Sequence variation in a nanobody modelled against a DUF4468 domain-containing protein

Target, a DUF4468 domain-containing protein from Bacteroidota: MIKYLAIFSLLVLPNLITAQEEEDPKKMFRDIVNVQVDRAKYSTPKAKPEPVVEDPKNKKKKKYVEEIPVEPEPDTLPPDMPAPAAEIIKRAQAWYVAPVPSKKFVKSNGSNSGKSVTCSATFIFKQKVLNPESECDGKIILDISIEAKEGKYRYTVKNIKHVATKPGMSGGDIYAIVPECGSMKINDRTWKLIKNESLKAGQIIVDDIKAFMKEEVPEKNDEW

Starting nanobody, numbered sequentially along the chain: QVQLQESGGGLVQAGGSLRLSCAASGYTSDDDEMGWYRQAPGKEREFVAAIADDDLTAYADSVKGRFTISRDNAKNTVYLQMNSLKPEDTAVYYCAADIDDEEITIYWGQGTQVTVSS

The predicted pose of the binder on its target:
């Protein structure tokens, strides 16, 4: 009984620690982006309200505009409005399945909850090194989420890791001061480079999301 | 501008010795790694030896026990002492440097010919 409880406790402890570490805002790319759509697509048909002629006297009665307000004339309204959450999540879902421009990275392990999209991204990492025993070629792996609400989304790029092809040469978490494999295997200069390239990778993902999420998803007309 | 100048190549009989030198200039960092590569006719450029700023050394298996890399940090110069030379050591030897700067590239010298006759 105690033996099994100790085993269960050991298995749970690492998972709890890992989950708590994922929420450090200093170790991620995260921001909220407003999304707008063409008001003409989402508005009721225009009605031509008579302009409320401003009476220079007695502005108290401006609340009578509330009596039976006809929707404001569209040519006096902003051309855009906050996007519905359904449109925003549709764009995020389409972003995951869309081809990556220039094949800069690979998206995998996608999940969709109707309010968010999550996945992993992988960049190839290559670095010329003078000593072949110091080879750290491999990949940069990042976790991505896009969370949708009315008129906005929040992107997150986190858990950014260097994983080497050669065993024992992985740097791990790019926000660590010292690489996981140790400073004797990845020296400070190379570790700085890995961090910088990983941050560039994170920014490439952010820019790709932001560019994609600005546009309505084109309807696929695979039928004739 | 980073410059690497090799010297000390030449013709030698099998079993003989040569000492190559590479003087580096155009940078002031002492957090660097220097070394030697070689390229025989018709072959890919291959690693020979490297030395880090803390004097940690590495050698290709084919040269271990015969070649010794060393450096003089005051002169920014790296040396390759080559003993018990074999005809298969015949190649152009290139000095290389990995310097702690914003450009993450290996700098190469022009190369020096080493010819080992049987």
């Amino acid at each position: 009984m105690i033996k099994y409880l100790a085993i269960f406790s050991l298995l749970v402890l690492p998972n709890l620690i890992t989950a708590q570490e994922e929420e450090d805002p200093k170790k991620m790319f995260r921001d909220i982006v407003n999304v707008q759509v063409d008001r003409a697509k989402y508005s009721t048909p225009k009605a031509k309200p008579e302009p409320v002629v401003e009476d220079p006297k007695n502005k108290k009665k401006k609340k009578y505009v509330e009596e039976i307000p006809v929707e404001p004339e569209p040519d006096t309204l902003p051309p855009d409005m906050p996007a519905p959450a359904a449109e925003i999540i549709k764009r995020a879902q389409a972003w995951y399945v869309a081809p990556v421009p220039s094949k800069k990275f690979v998206k995998s392990n996608g999940s969709n909850s109707g309010k968010s999209v999550t996945c992993s991204a992988t960049f190839i990492f290559k670095q010329k090194v003078l000593n072949p025993e110091s080879e750290c070629d491999g990949k940069i792996i990042l976790d991505i989420s896009i969370e949708a609400k009315e008129g906005k989304y929040r992107y997150t790029v986190k858990n950014i890791k260097h994983v080497a092809t050669k065993p024992g040469m992985s740097g791990g978490d790019i926000y660590a001061i010292v690489p996981e494999c140790g400073s004797m295997k990845i020296n400070d200069r190379t570790w700085k480079l890995i961090k910088n390239e990983s941050l560039k990778a994170g920014q490439i993902i952010v820019d790709d999301i932001k560019a994609f999420m600005k546009e309505e998803v084109p309807e696929k007309n695979d039928e004739w | 501008q980073v410059q690497l100048q090799e010297s000390g190549g030449g013709l030698v009989q099998a079993g003989g010795s040569l000492r190559l030198s590479c003087a580096a200039s155009g940078y002031t960092s002492d957090d660097d790694e220097m070394g030697w590569y070689r390229q025989a006719p018709g072959k890919e450029r291959e690693f020979v030896a490297a030395i880090a700023d803390d004097d940690l050394t590495a050698y290709a298996d084919s040269v271990k026990g015969r070649f010794t890399i060393s450096r003089d940090n005051a002169k920014n110069t790296v040396y390759l002492q080559m003993n018990s030379l074999k005809p298969e050591d015949t190649a152009v030897y290139y000095c290389a440097a990995d310097i702690d700067d914003e450009e993450i590239t290996i700098y190469w010298g022009q190369g020096t010919q080493v010819t080992v006759s049987s």

All structures and binding outcomes were computed, and none was tested by experiment.

The first design combined G35I in CDR1 with I104P in CDR3, and predicted affinity decreased sharply. Gly35 had grazed target Leu130, while Ile104 had rested against target Gln127 and Leu193. Isoleucine may have crowded Leu130, or proline may have distorted CDR3, but no reliable binding pose emerged to show either effect. The starting nanobody remained the parent sequence.

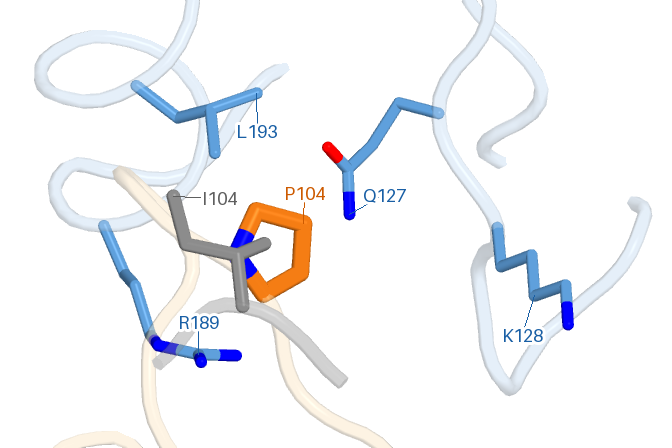
I104P overlaid on the parent pose, with the old side chain gray, the new one orange, and target Gln127, Lys128, Arg189 and Leu193 blue. Dashes in these pictures mark polar contacts in a single prediction; a bond that most other predictions lack is treated as absent in the text.

Pairing G35E with the CDR3 swap I99E also caused a large decrease in predicted affinity. The backbone of Ile99 had hydrogen-bonded to target Arg189, but the variant could not be placed with confidence. A carboxylate beside the nonpolar target Leu130 was one plausible cost. Neither swap was kept.

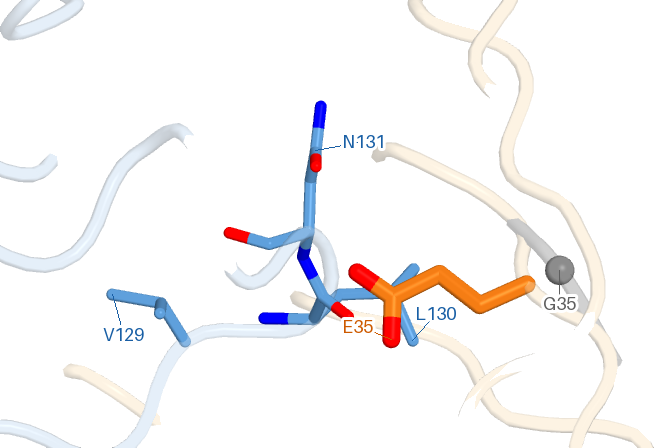
G35E overlaid on the parent pose beside target Val129, Leu130 and Asn131.

With D100Y and E103Q, both in CDR3, predicted affinity increased. Asp100 had contacted only target Arg189, whereas Tyr100 also lay against target Lys192 and Leu193 and hydrogen-bonded to Asn196. Gln103 only brushed target Leu193, so the ring's wider coverage of this helix seemed the likelier explanation, although the swaps were not separated. Both entered the parent sequence.

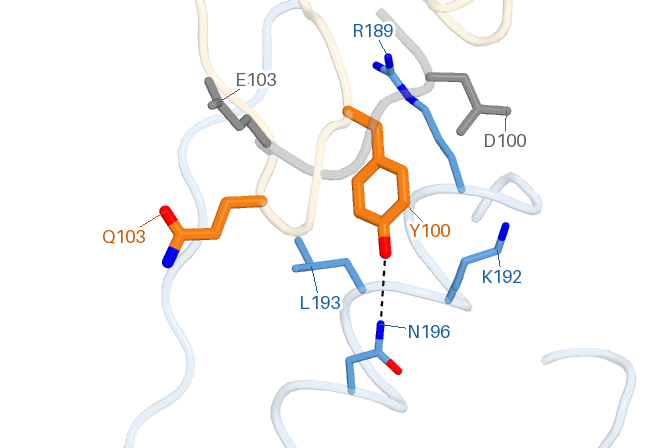
D100Y and E103Q with target Arg189, Lys192, Leu193 and Asn196.

A design carrying L56F in CDR2 with I99T and Q103N in CDR3 decreased predicted affinity and was dropped. Leu56 had leaned on target Met184, while Ile99 and Gln103 had made only glancing contacts with the target helix. Without a dependable pose, the cause remained unclear.

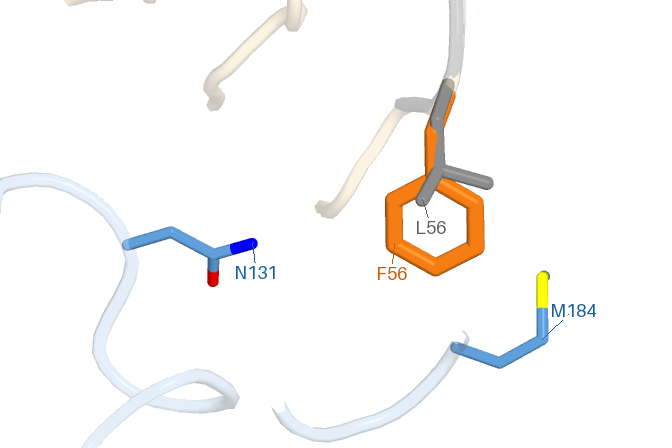
L56F overlaid on the parent pose near target Asn131 and Met184.

The swaps A58G in CDR2 and D98R and I104E in CDR3 together increased predicted affinity, and the pose shifted. Asp98 had contacted target Leu130 and formed a salt bridge with target Arg189. Arg98 instead lay along the target loop from Gln127 to Val129, hydrogen-bonding to the Lys128 backbone. Position 104 exchanged its contacts with target Gln127 and Leu193 for a hydrogen bond from its backbone to Lys128, and position 58 stayed peripheral. Binder Asp31 took over the Arg189 salt bridge and Glu33 engaged Leu130, which probably helped accommodate the charge reversal at position 98. All three swaps were carried forward.

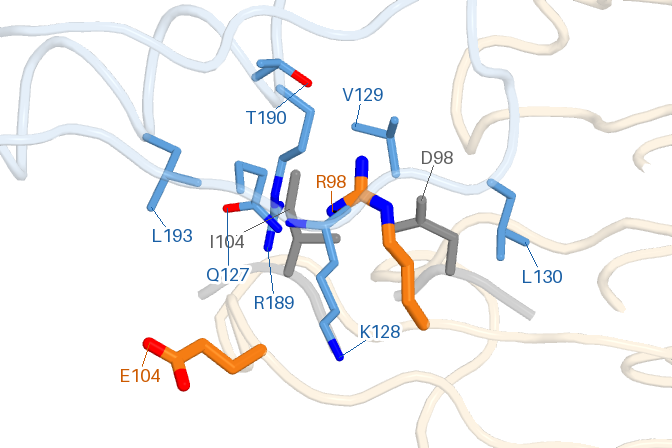
D98R and I104E with target Gln127 to Leu130, Arg189, Thr190 and Leu193.

Introducing D53Y and L56I into CDR2 raised predicted affinity again. Tyr53 preserved the aspartate's contact with target Arg189, reached target Asn187 and hydrogen-bonded to the Asp188 backbone. Ile56 met target Met184 as leucine had. The longer reach of tyrosine could account for the gain, though it was not tested alone. This design became the parent sequence.

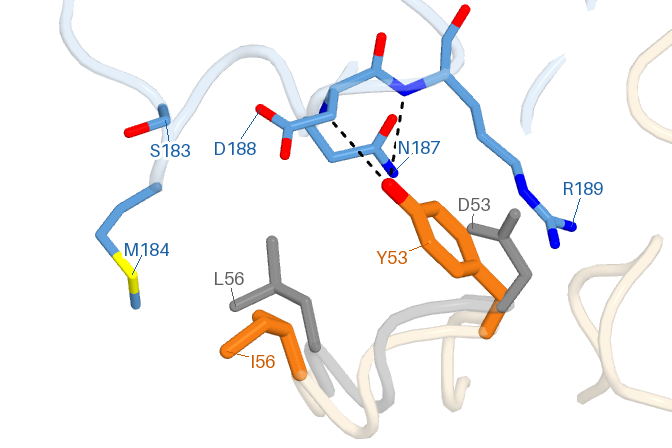
D53Y and L56I with target Met184, Asn187, Asp188 and Arg189.

When CDR1 received D30S and E33S, predicted affinity fell steeply, and the design was discarded. Asp30 had scarcely reached target Arg189, but Glu33 had rested on target Leu130 and hydrogen-bonded to the backbone of Leu130 and Asn131. Serine was probably too short to preserve those bonds, although no credible pose was available to confirm this.

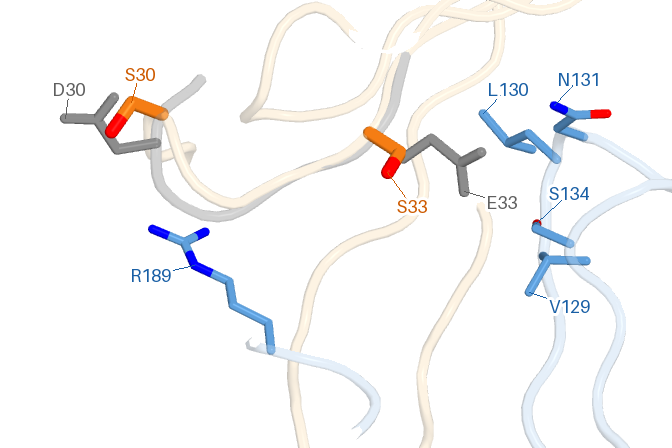
E33S and D30S overlaid on the parent pose near target Leu130, Asn131 and Arg189.

I56S in CDR2 and A96V in CDR3 lowered predicted affinity. Ser56 lost the nonpolar contact with target Met184. Val96 still touched target Leu130, but binder Ala50 no longer did, and Glu33 lost its bonds to the target backbone. The bulkier valine may have displaced the loop, and new contacts from Glu104 evidently did not compensate. The parent sequence was retained.

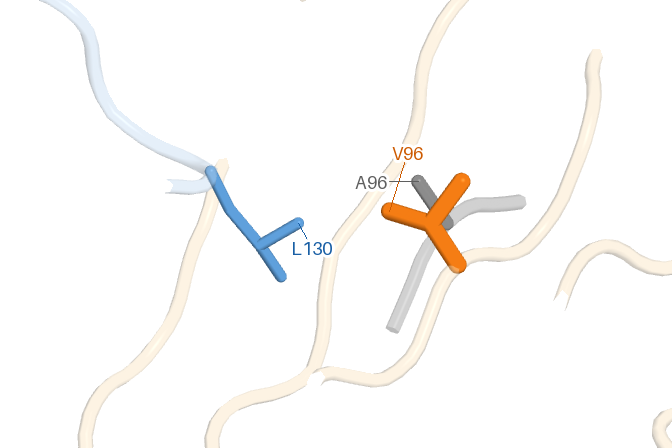
A96V beside target Leu130.

The next design made a conservative swap in each CDR, D30E, Y53F and Y100F, and predicted affinity decreased. Glu30 made no lasting contact. Phe53 stayed against target Asn187 and Arg189 but, lacking a hydroxyl, lost the bond to the Asp188 backbone. That loss may have outweighed the added contacts of Phe100 with target Thr190 and Leu193. None of the swaps was adopted.

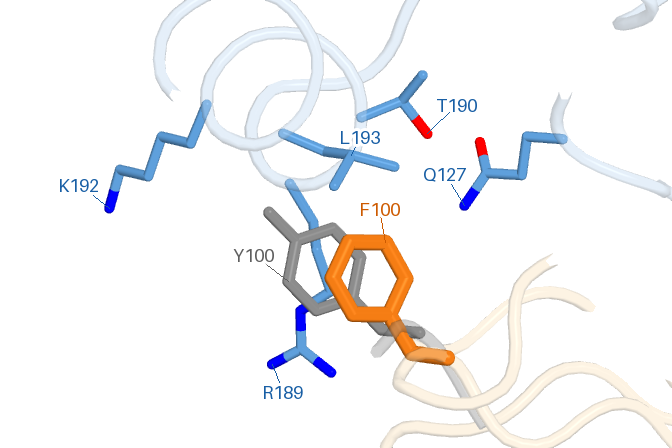
Y100F with target Arg189, Thr190 and Leu193.

R98L and E104Q removed two charges from CDR3 and reduced predicted affinity. Leu98 covered target Lys128 to Leu130 but could not reproduce the arginine's hydrogen bond to the Lys128 backbone. Gln104 bonded to that backbone instead, while binder Glu33 and Gln103 lost their bonds to target Asn131 and Lys126, respectively. The loop appeared to favor the earlier polar arrangement, which was kept.

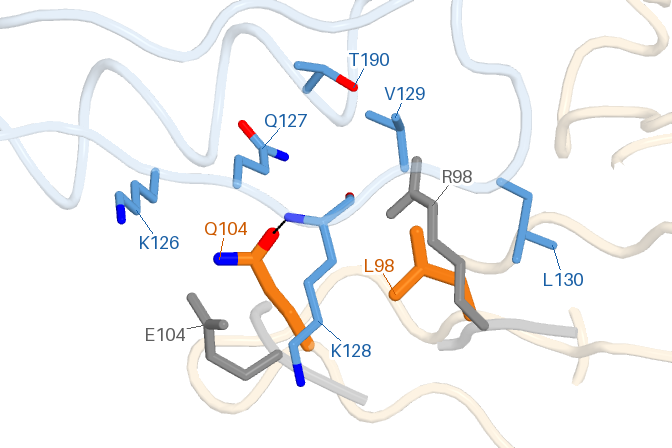
R98L and E104Q with target Lys126 to Leu130.

For G35E in CDR1 combined with Y100L in CDR3, the decrease in predicted affinity was large. Leucine replaced the ring that had rested on target Arg189, and no reliable pose was found. Every design replacing Gly35 had fared similarly, suggesting little room beside target Leu130, though each included a second swap. The parent sequence was unchanged.

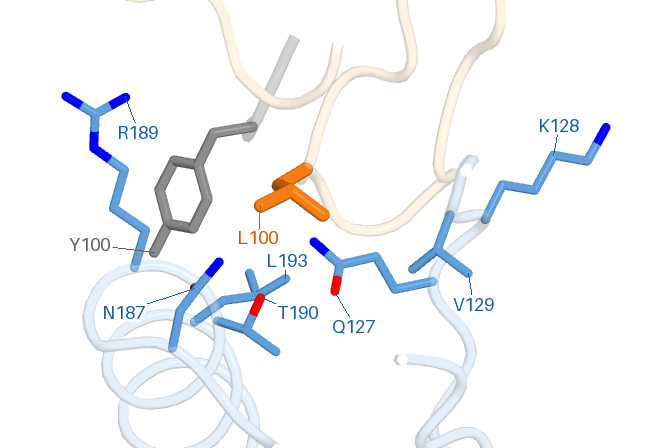
Y100L overlaid on the parent pose near target Gln127, Arg189 and Leu193.

S29F in CDR1 and I99P in CDR3 produced an increase in predicted affinity. Direct contacts explained little, since neither original residue had steadily engaged the target, Phe29 did not either, and Pro99 only skimmed target Gln127. However, the backbones of binder Tyr100 and Glu102 gained hydrogen bonds to Gln127, while Gln103 lost its contact there. Proline may have held CDR3 in a shape suited to those bonds. Both swaps joined the parent sequence.

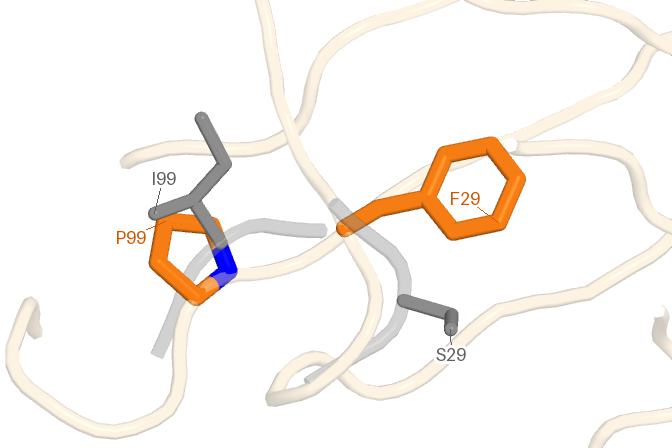
I99P and S29F, with no target residue near enough to be drawn.

After E33K in CDR1 and E104D in CDR3, predicted affinity dropped markedly. Lysine could not accept hydrogen bonds from the target backbone at Leu130 and Asn131 as Glu33 presumably had, and the shorter Asp104 may have compromised the salt bridge to target Lys128. Both explanations remained tentative because the pose was uncertain. The design was set aside.

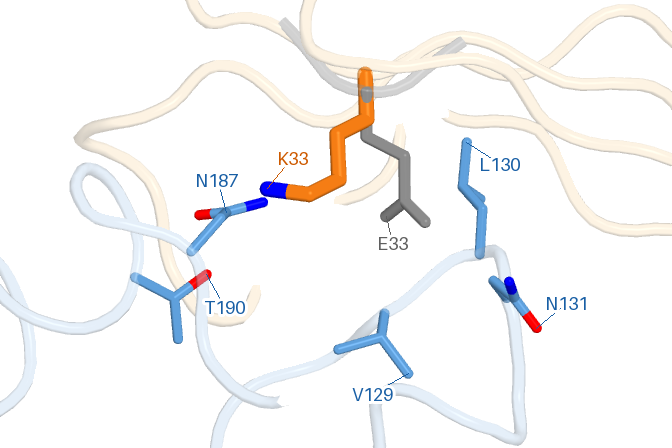
E33K overlaid on the parent pose near target Val129, Leu130 and Asn131.

Two aromatic swaps, D31W in CDR1 and A50Y in CDR2, greatly decreased predicted affinity. Trp31 gave up the salt bridge to target Arg189, although binder Asp30 and Asp32 formed replacements. Tyr50 hydrogen-bonded to target Asn131 but lacked the alanine's contact with Leu130. Binder Glu33 and Arg98 also lost part of their hold on this loop, consistent with crowding by the larger ring. Neither swap was retained.

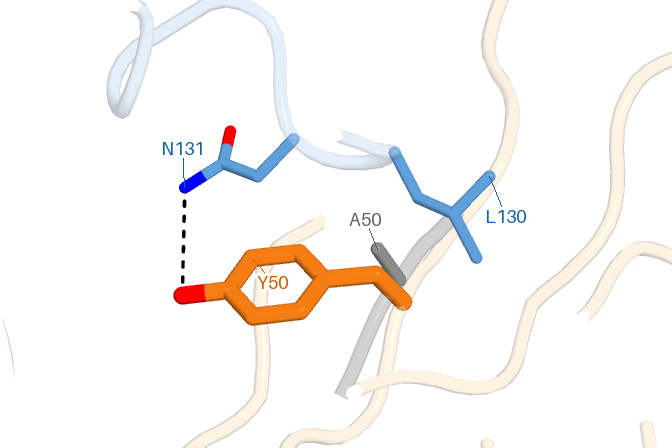
A50Y beside target Leu130 and Asn131.

Combining A52Y in CDR2 with A97V and D101S in CDR3 likewise gave much lower predicted affinity. The original residues had lightly touched target Asn187, Leu130 and Leu193, respectively. Tyr52 gained a hydrogen bond to target Ser134, while Val97 and Ser101 made no persistent contact. Binder Tyr37 and Ala50 lost their packing against Leu130, and Glu33 its bond to target Asn131, suggesting a less well seated loop. This design was not carried forward.

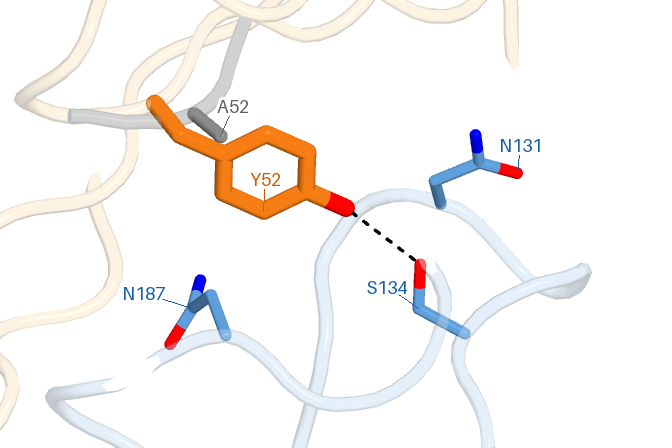
A52Y with target Asn131, Ser134 and Asn187.

E33Q in CDR1 and D101N in CDR3 turned two acids into amides, and predicted affinity decreased. Gln33 kept the packing and hydrogen bond at target Leu130 but lost the bond to the Asn131 backbone, suggesting that a carboxylate bridged the two better. Asn101 lost a faint contact with target Leu193. Binder Asp31 and Arg98 also shed packing contacts, and new hydrogen bonds from Tyr53 and Gln103 apparently did not offset these losses. The parent sequence stood.

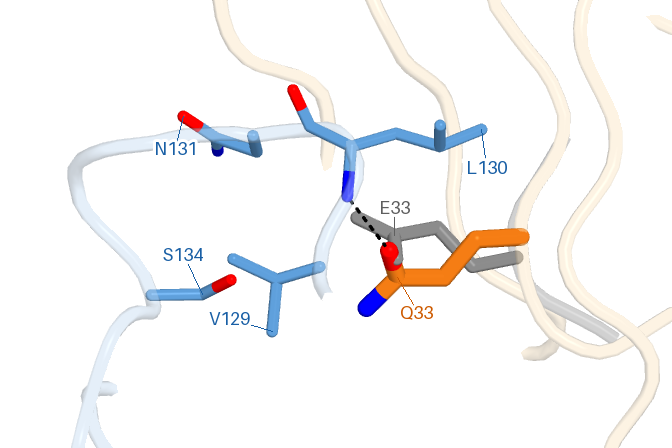
E33Q with target Val129, Leu130, Asn131 and Ser134.

The best design overall carried S29F, D53Y, L56I, A58G, D98R, I99P, D100Y, E103Q and I104E. Its interface was modelled with confidence, and its predicted affinity was far above that of the starting nanobody.

Final sequence: QVQLQESGGGLVQAGGSLRLSCAASGYTFDDDEMGWYRQAPGKEREFVAAIAYDDITGYADSVKGRFTISRDNAKNTVYLQMNSLKPEDTAVYYCAARPYDEQETIYWGQGTQVTVSS

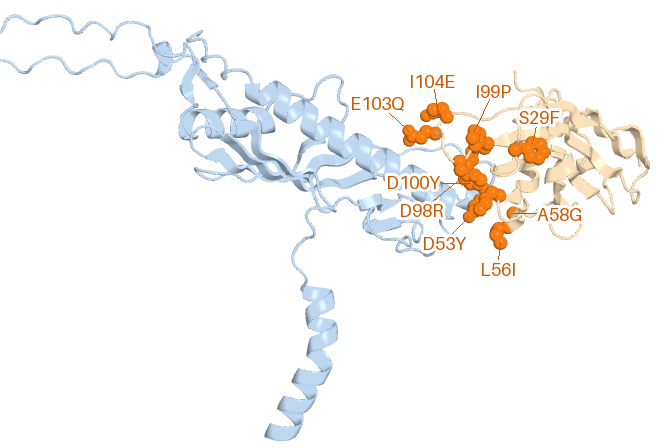
The final complex, with the target pale blue, the binder pale orange and side chains that differ from the start shown as orange spheres.

Taken together, the predictions favored a binder that enclosed target Leu130 and hydrogen-bonded along the loop from Lys126 to Asn131. Binder framework residues Tyr37 and Phe47, with Ala50, Ala96 and Ile106, supplied the nonpolar surroundings of the leucine. The loop's backbone was best served by a long acidic side chain at binder position 33 and by hydrogen bonds from Tyr37, Arg98 and Gln103. Glu104 paired with target Lys128, and the CDR3 backbone following Pro99 engaged target Gln127. At the helix, the preferred arrangement met target Arg189 with an acid at position 31 and tyrosines at 53 and 100.

The predictions disfavored enlarging the small binder residues at 35, 50, 52, 96 and 97, as well as shortening, neutralizing or reversing the charge of Glu33. Designs that replaced Tyr53 or Arg98 with purely nonpolar side chains, or the aliphatic residue at 56 with serine or phenylalanine, also lost predicted affinity. Because every design changed several residues at once, these preferences for individual positions remained inferences.